# Mutating an antibody Fv against a DUF2634 domain-containing protein

Target, a DUF2634 domain-containing protein from Eubacteriales: MIQHTYDVQTFDDGNKIIRPALSNEYEALLGCLIDFPDLMERSVDIVIDGEAEIYNTAGNVFSADIEKEITVITCYLVDDYEPLCVSTEDLKKLLYEWNNIRRFKKSHSKLYDILLAELEAGNTIRETYRGRFSDSDETTFIFLNKTLKTKVRTDIPGITYMEVNDPHYWNAEYDDKENRL

Starting Fv: VH: EVQLQESGPSLVKPSQTLSLTCSVTGDPLGQNFWSWIRKFPGNKLEYMGYINYNGDAYYHPSLKSRISITRDTSKNQHYLQLSSVTTEDTATYYCANWQLQYWGEGTLVTVSA VL: DIVLTQSPATLSVTPGDSVSLSCRASQSVKGYLHWYQQKSHESPRLLIKYVSLLHSGIPSRFSGSGSGTDFTLSINSVETEDFGMYFCQQGKGIPFTFGGGTKLEIK

Predicted complex (target, then binder):
Amino acid sequence: MIQHTYDVQTFDDGNKIIRPALSNEYEALLGCLIDFPDLMERSVDIVIDGEAEIYNTAGNVFSADIEKEITVITCYLVDDYEPLCVSTEDLKKLLYEWNNIRRFKKSHSKLYDILLAELEAGNTIRETYRGRFSDSDETTFIFLNKTLKTKVRTDIPGITYMEVNDPHYWNAEYDDKENRL
Amino acid sequence: EVQLQESGPSLVKPSQTLSLTCSVTGDPLGQNFWSWIRKFPGNKLEYMGYINYNGDAYYHPSLKSRISITRDTSKNQHYLQLSSVTTEDTATYYCANWQLQYWGEGTLVTVSA
Amino acid sequence: DIVLTQSPATLSVTPGDSVSLSCRASQSVKGYLHWYQQKSHESPRLLIKYVSLLHSGIPSRFSGSGSGTDFTLSINSVETEDFGMYFCQQGKGIPFTFGGGTKLEIK
């Protein structure tokens, strides 16, 4: 499993985004997650789904050589990065989680704002994921300091169930317009 | 699987422009980087340059004044042009992906009067 | 440009022999060293990527080792289909460069 967290990046205009945080040894992977996360996920799927035995993809600075068991991430525009070998299965899990979270900014904006607030309060995000872009699948978020469960229909914008596993907090369902369901 | 195939004339006269096409099949995403490499008589391989999916190209410094790499994404093709050729440009020309893992079959281009 | 020097230029062996081919870089290429085989009238075929990673479909008798500037391709028990040219290639610096090759031929 690739060890990671999430934190908040604040821009000069006050805009905030969630971003992944990885240890320095994974700097090239972090570059891929920022530079071409959608393309990388689709490229991993080509190999995992058996459409090809190997597949190569690249963004502006980083590239990935993807095989079923192992992916090698390289930097081709900046000197001094060693090739980074990661498990392709572990990479798939990280990409699916990251791409779901970053897409919530548009598809589930109220949930995204809640996640931003939790991160700024010093909590963590951990997603249990069972599938990608399937109506039958369920995403559960578990915060280390405060258990928050949410069921997200990633194919239906604005539908979020939110459940707080603290008996002193609310247990409610919301749509993207903040209406209690 | 990704497959690459070079095409173009096998004979070019000195001072003319060498023009080659690389046709790509089996790339579902169409967002790869593509390279050109040539092999001279005597088994010397030279990396010529690449083009990314945005159409930005890198050229080997020794070729920069006479090389052009372009692409047509609607046709899944990319192109090599080498101007002002001499007999020293006689080589087998290959297209490949960025990491040089998929190679075309190669095409011999002879530059001769 | 990063210069790759391969030695020997020619290596004559009998099938069943084990051999090692050398590639030396003019400066560190870190882990960005790859090995190719090219037989007559064929395209280069990737054997070993990133120093020691066997490319998909390549027999396990091929292996790679080394670091920094000194690299070795090893073939354990050479088979008749292994004769041909072998090139190392560095992918650390642009432009990418190739070694001059080692010809593996039957004794």

The site centred on target residues I54 to N60, alongside a strand carrying S63 and D65 and a surface formed by V72, T74, Y76 and the D79 to P83 loop. VH mainly covered the central stretch, while VL reached the loop. Numbering is sequential along each chain, and binder residues are marked VH or VL. All structures and effects were computed predictions, and none was measured in a laboratory.

## 1. VH Q31N and VL Y32H

In the VH Q31N, VL Y32H variant, predicted recognition of the target was better. In CDR-H1, the shorter VH N31 still packed against target L39, and added a hydrogen bond to Y55 and backbone bonds to T57 and A58. VL H32 kept the tyrosine's contacts with target T74, Y81 and P83, losing E82. The new bonds plausibly helped, although neither mutation was tested alone. This candidate became the working design.

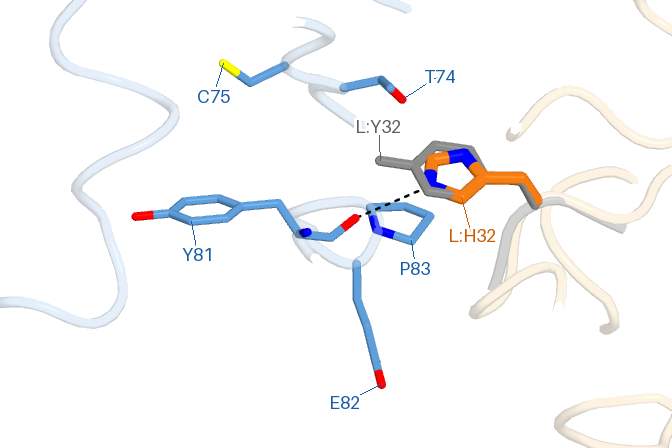
VL Y32H beside target T74, Y81, E82 and P83, with the old side chain gray, the new one orange and target residues blue. In every panel, a dashed line is a polar contact in that particular model; the description keeps to bonds found in a majority of the models.

## 2. VH W98L and VL K92H

With VH W98L and VL K92H, predicted binding suffered severely. VH W98 in CDR-H3 had packed against and hydrogen-bonded to target Y76, while VL K92 in CDR-L3 had bonded to the target D79 backbone. No reliable pose emerged, but leucine lacks a side-chain donor and histidine lacks lysine's reach. Neither was kept.

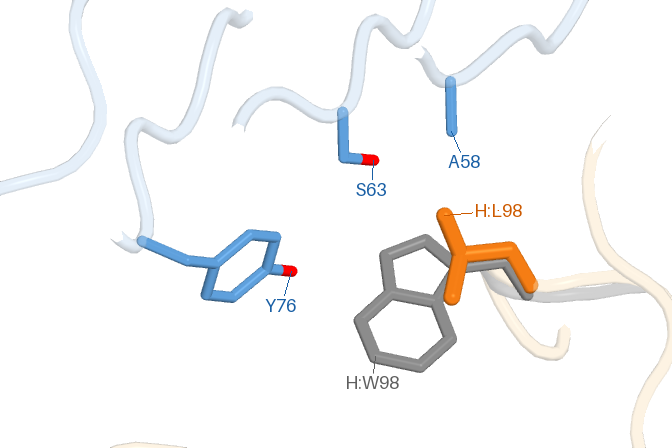
VH W98L laid onto the earlier pose, near target A58, S63 and Y76.

## 3. VL L54Y and VL G91L

Modelled binding under VL L54Y and VL G91L was greatly impaired. VL L54 in CDR-L2 had made no steady contact, and VL G91 in CDR-L3 had only grazed target Y76. The complex could not be placed confidently, so crowding at the former glycine was only a possible cause. Both mutations were discarded.

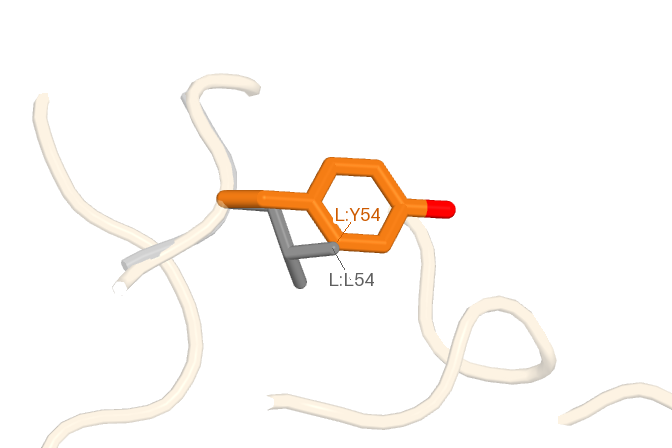
VL L54Y, with no target residue close enough to draw.

## 4. VH F33Y and VH N97K

In the VH F33Y, VH N97K variant, predicted recognition was far poorer. VH F33 had rested against target A58 and G59, and VH N97 had hydrogen-bonded to target N56. An added hydroxyl or a long, charged lysine may have fitted badly at this central stretch. The candidate had no dependable pose and was dropped.

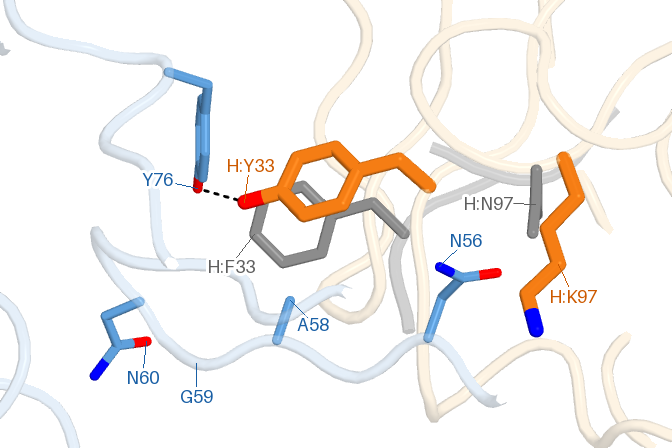
VH F33Y and VH N97K near target N56, A58, G59 and Y76.

## 5. VH Q101Y and VL H55L

With VH Q101Y and VL H55L, computed binding fell sharply. The VH Q101 amide had hydrogen-bonded to target N56 and D65, whereas VL H55 had merely brushed target I54 and E67. A rigid ring may have been too bulky in place of the glutamine, though the geometry was unresolved. The working design stood.

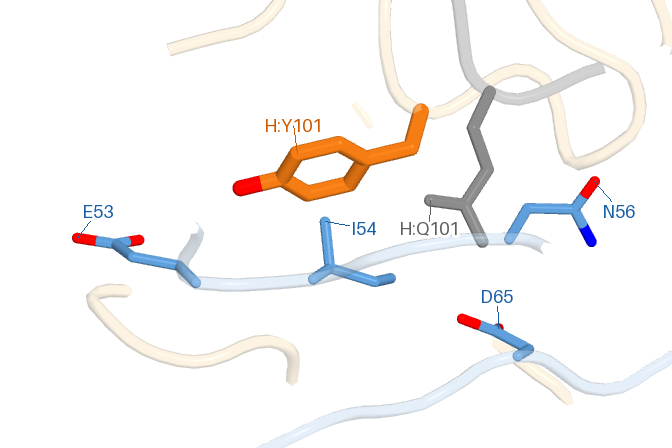
VH Q101Y near target I54, N56 and D65.

## 6. VH Q99N and VL S56R

Predicted binding under VH Q99N and VL S56R was impaired. Shortening VH Q99 exchanged packing on target N56 and bonds to T57 and S63 for a bond to D65. VL R56 turned a hydrogen bond with target E53 into a salt bridge, but VH N31 lost its bonds to target Y55, T57 and A58. The central losses probably outweighed the new charge pair, and neither mutation was retained.

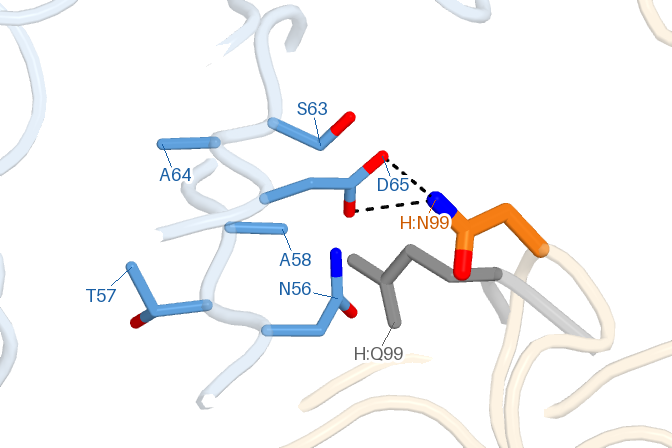
VH Q99N among target N56, T57, S63 and D65.

## 7. VH F33I and VL G31R

In the VH F33I, VL G31R variant, modelled recognition was much poorer. Isoleucine removed the flat ring that had lain against target A58 and G59, and arginine added bulk and charge where VL G31 had skirted target P83. Either could have disrupted the fit. No trustworthy pose was obtained, and the pair was set aside.

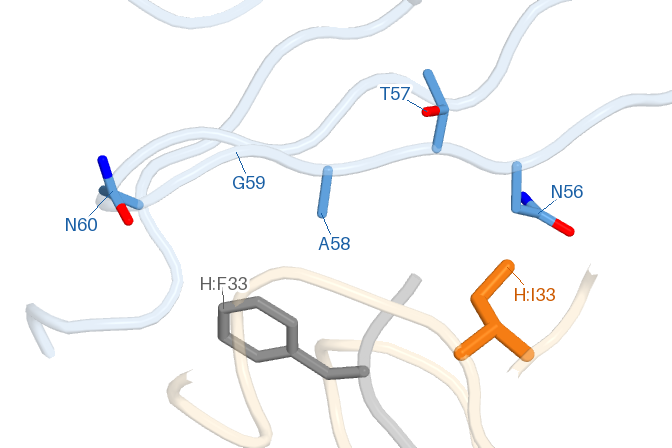
VH F33I beside target A58, G59 and N60.

## 8. VL Y50F and VL K92R

With VL Y50F and VL K92R, predicted binding suffered heavily. VL Y50 in CDR-L2 had packed against target V72 and P83, and VL K92 had bonded to the target D79 backbone. Both mutations were conservative, and these contacts did not explain so large a loss. The candidate lacked a reliable pose and was rejected.

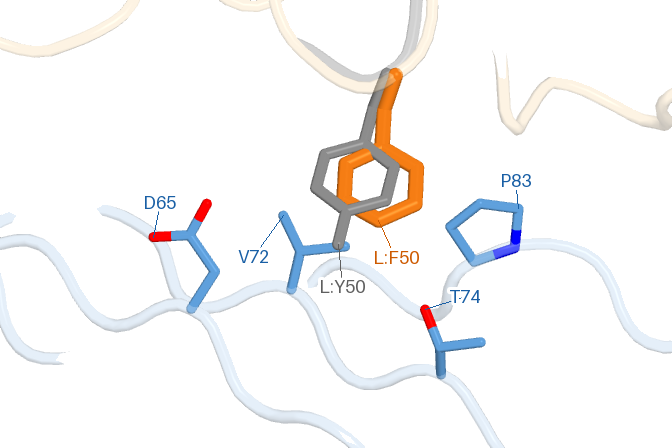
VL Y50F laid onto the earlier pose, near target D65, V72, T74 and P83.

## 9. VH D27Y and VH W98Y

Computed binding under VH D27Y and VH W98Y was severely impaired. VH D27 had packed against and hydrogen-bonded to target Y55, as VH W98 had with target Y76. Tyrosine would position its polar group differently from either residue, perhaps disturbing these pairings, but the new arrangement was uncertain. Neither mutation was carried forward.

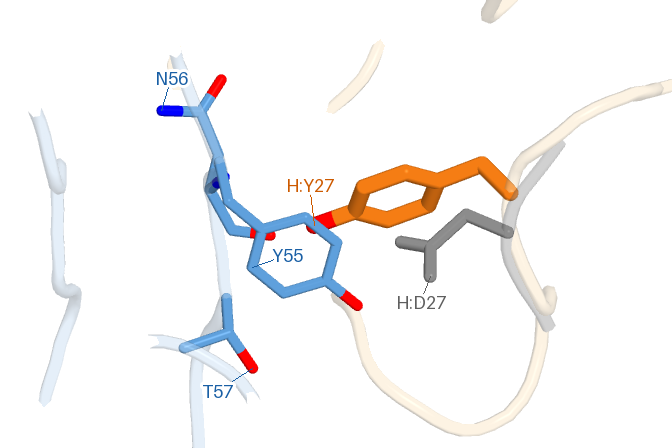
VH D27Y laid onto the earlier pose, near target Y55, N56 and T57.

## 10. VH Y53T, VL L53Y and VL F96I

In the variant with VH Y53T, VL L53Y and VL F96I, predicted recognition was far poorer. VH Y53 in CDR-H2 had covered target F36, G59 and N60, also bonding to N60, a span threonine was unlikely to match. VL L53 had lightly touched target V72 and C85, and VL F96 had no steady contact. With no credible pose, the cause stayed open, and all three were dropped.

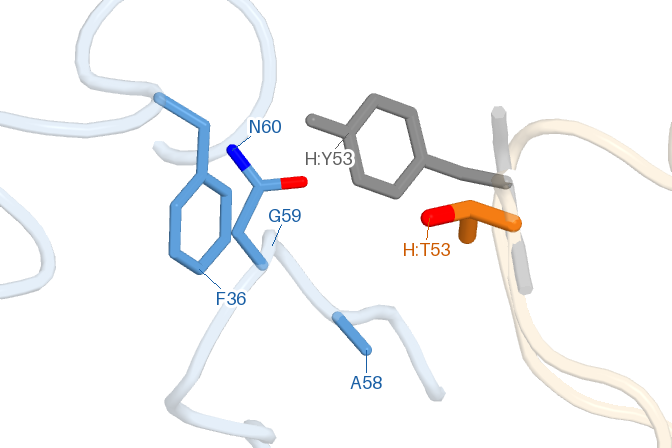
VH Y53T near target F36, G59 and N60.

## 11. VL K30G, VL G91A and VL F96N

With VL K30G, VL G91A and VL F96N, modelled binding dropped steeply. The first removed a lysine lying against acidic target D80 and E82. The other two changed CDR-L3 positions with little or no target contact, possibly altering the loop's shape. The binding mode was unresolved, and the working design was unchanged.

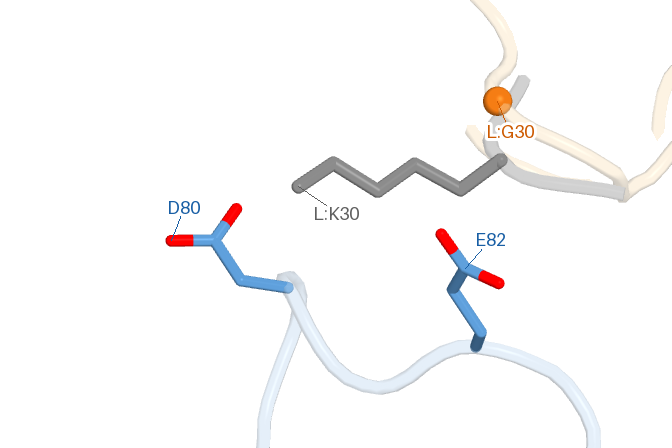
VL K30G laid onto the earlier pose, beside target D80 and E82.

## 12. VH N32W and VL L54I

Predicted binding under VH N32W and VL L54I was weakened. VH W32 kept a bond to the target N56 backbone and engaged Y55, but gave up the asparagine's contacts with T57 and A58. Neighbouring VH N31 lost its backbone bonds to those two residues, suggesting that the large ring displaced CDR-H1. VL position 54 still made no steady contact. The pair was not kept.

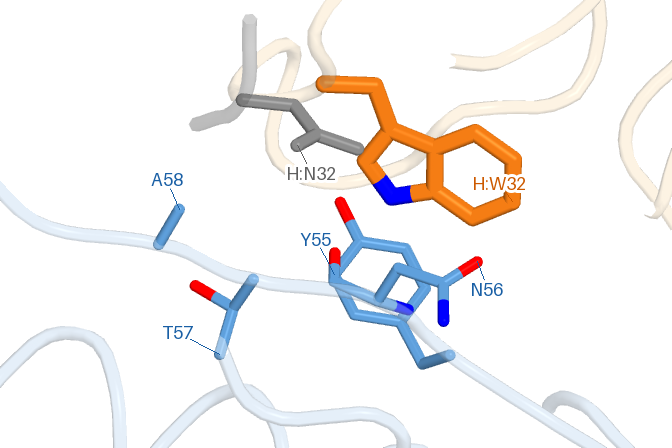
VH N32W along target Y55, N56, T57 and A58.

## 13. VL L54I and VL G91L

In the VL L54I, VL G91L variant, computed recognition was much poorer, and no reliable pose emerged. Of the original residues, only VL G91 had approached the target, at Y76. Every candidate replacing this glycine had fared very badly, hinting at little room for a side chain, though it was never mutated alone. Both mutations were discarded.

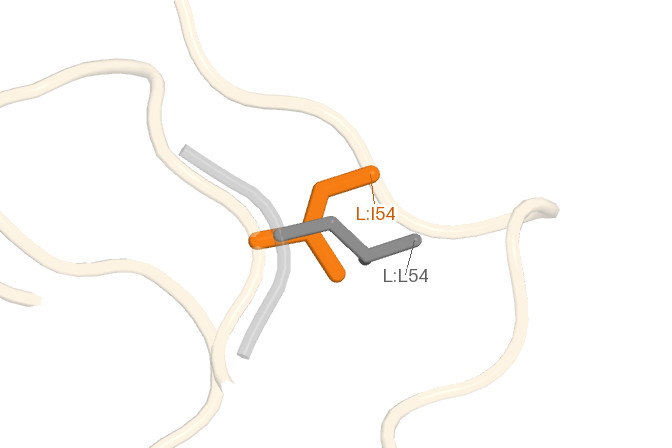
VL L54I, with no target residue near enough to show.

## 14. VL L53F and VL H55V

With VL L53F and VL H55V, predicted binding improved. In CDR-L2, VL F53 packed against target C85, which leucine had only brushed, while VL V55 stayed at the margin of target I54 and E67. VH Q101 traded its bonds to target N56 and D65 for packing on I54. Better hydrophobic fit may have accounted for the gain, and both mutations entered the working design.

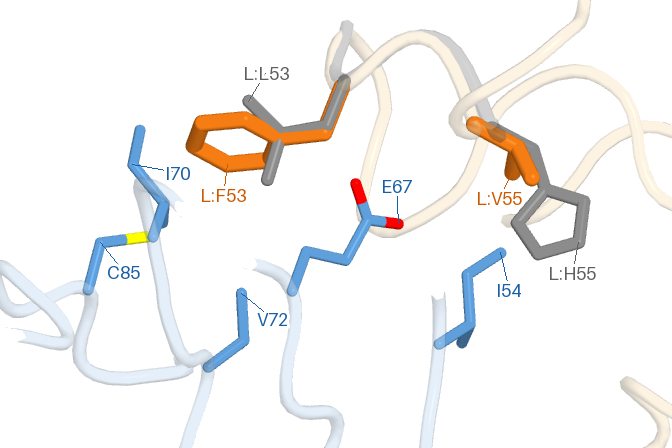
VL L53F and VL H55V near target I54, E67, V72 and C85.

## 15. VH W98F, VL F53L and VL S56Y

Modelled binding under VH W98F, VL F53L and VL S56Y was improved. VH F98 lost the hydrogen bond to target Y76 but packed against both Y76 and S63. VL Y56 spread across target E53 and I54 and bonded to E67 through its own backbone. Restoring VL L53 loosened the contact with target C85, which was therefore apparently dispensable. Aromatic packing plausibly compensated, and all three mutations were adopted.

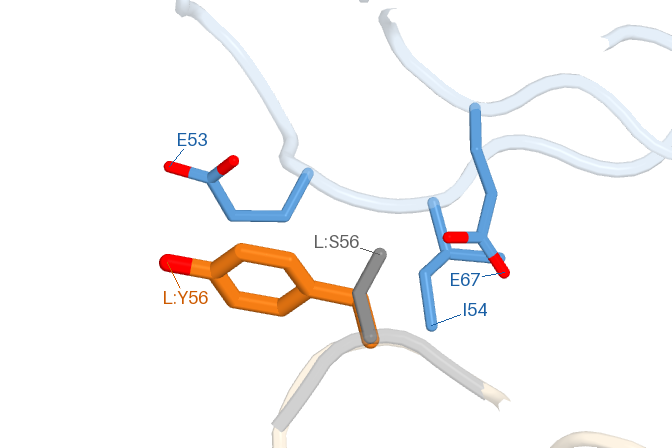
VL S56Y beside target E53, I54 and E67.

## 16. VH N31V, VH N32V and VH Y102H

In the variant with VH N31V, VH N32V and VH Y102H, predicted recognition was poorer. The nonpolar valines preserved packing on target L39 but lost the hydrogen bonds along Y55 to A58. VH H102 lost the tyrosine's bond to the target I54 backbone, and VH N97 no longer bonded to target N56. Erosion of this polar network was the likely cause, and the candidate was dropped.

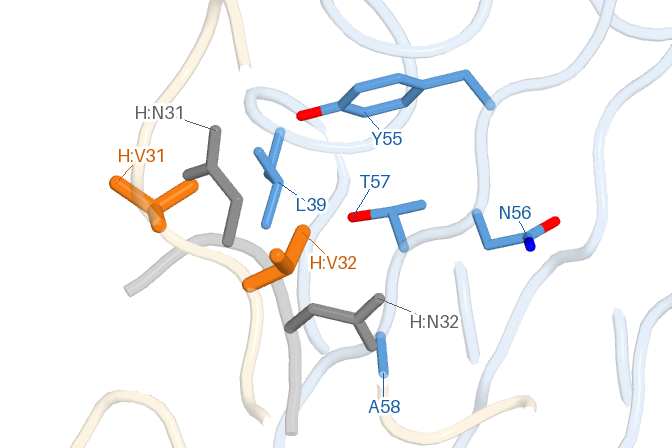
VH N31V and VH N32V near target L39 and Y55 to A58.

## The final design and the target's preferences

Candidate 15 was the best overall, with predicted binding far better than at the start. It carried VH Q31N and W98F with VL Y32H, H55V and S56Y.

Final Fv: VH: EVQLQESGPSLVKPSQTLSLTCSVTGDPLGNNFWSWIRKFPGNKLEYMGYINYNGDAYYHPSLKSRISITRDTSKNQHYLQLSSVTTEDTATYYCANFQLQYWGEGTLVTVSA VL: DIVLTQSPATLSVTPGDSVSLSCRASQSVKGHLHWYQQKSHESPRLLIKYVSLLVYGIPSRFSGSGSGTDFTLSINSVETEDFGMYFCQQGKGIPFTFGGGTKLEIK

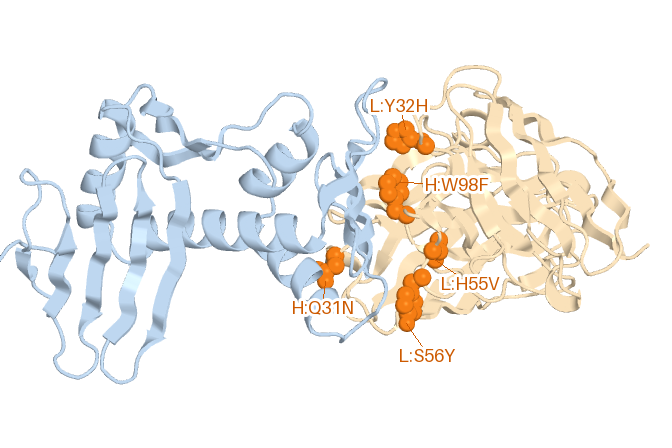
The final complex, with the target pale blue, the binder pale orange and side chains differing from the start as orange spheres.

The predictions favored hydrogen-bonding side chains of matched length along target I54 to A58: VH D27, N31, N32, N97, Q99 and Y102. Around them, they favored rings, with VH F33 and Y53 by target G59, VH F98 on target Y76, VL H32 and Y50 over target T74 and P83, and VL Y56 on target E53 and I54. Positively charged VL K30 and K49 faced target E82 and E67, respectively.

Because mutations came in groups, individual effects remained inferences. Within that limit, the predictions favored keeping VL G91 and the rings at VH 33 and 53, and avoiding valines at VH 31 and 32, added bulk at VH 32, 97 or 101, and a shorter amide at VH 99.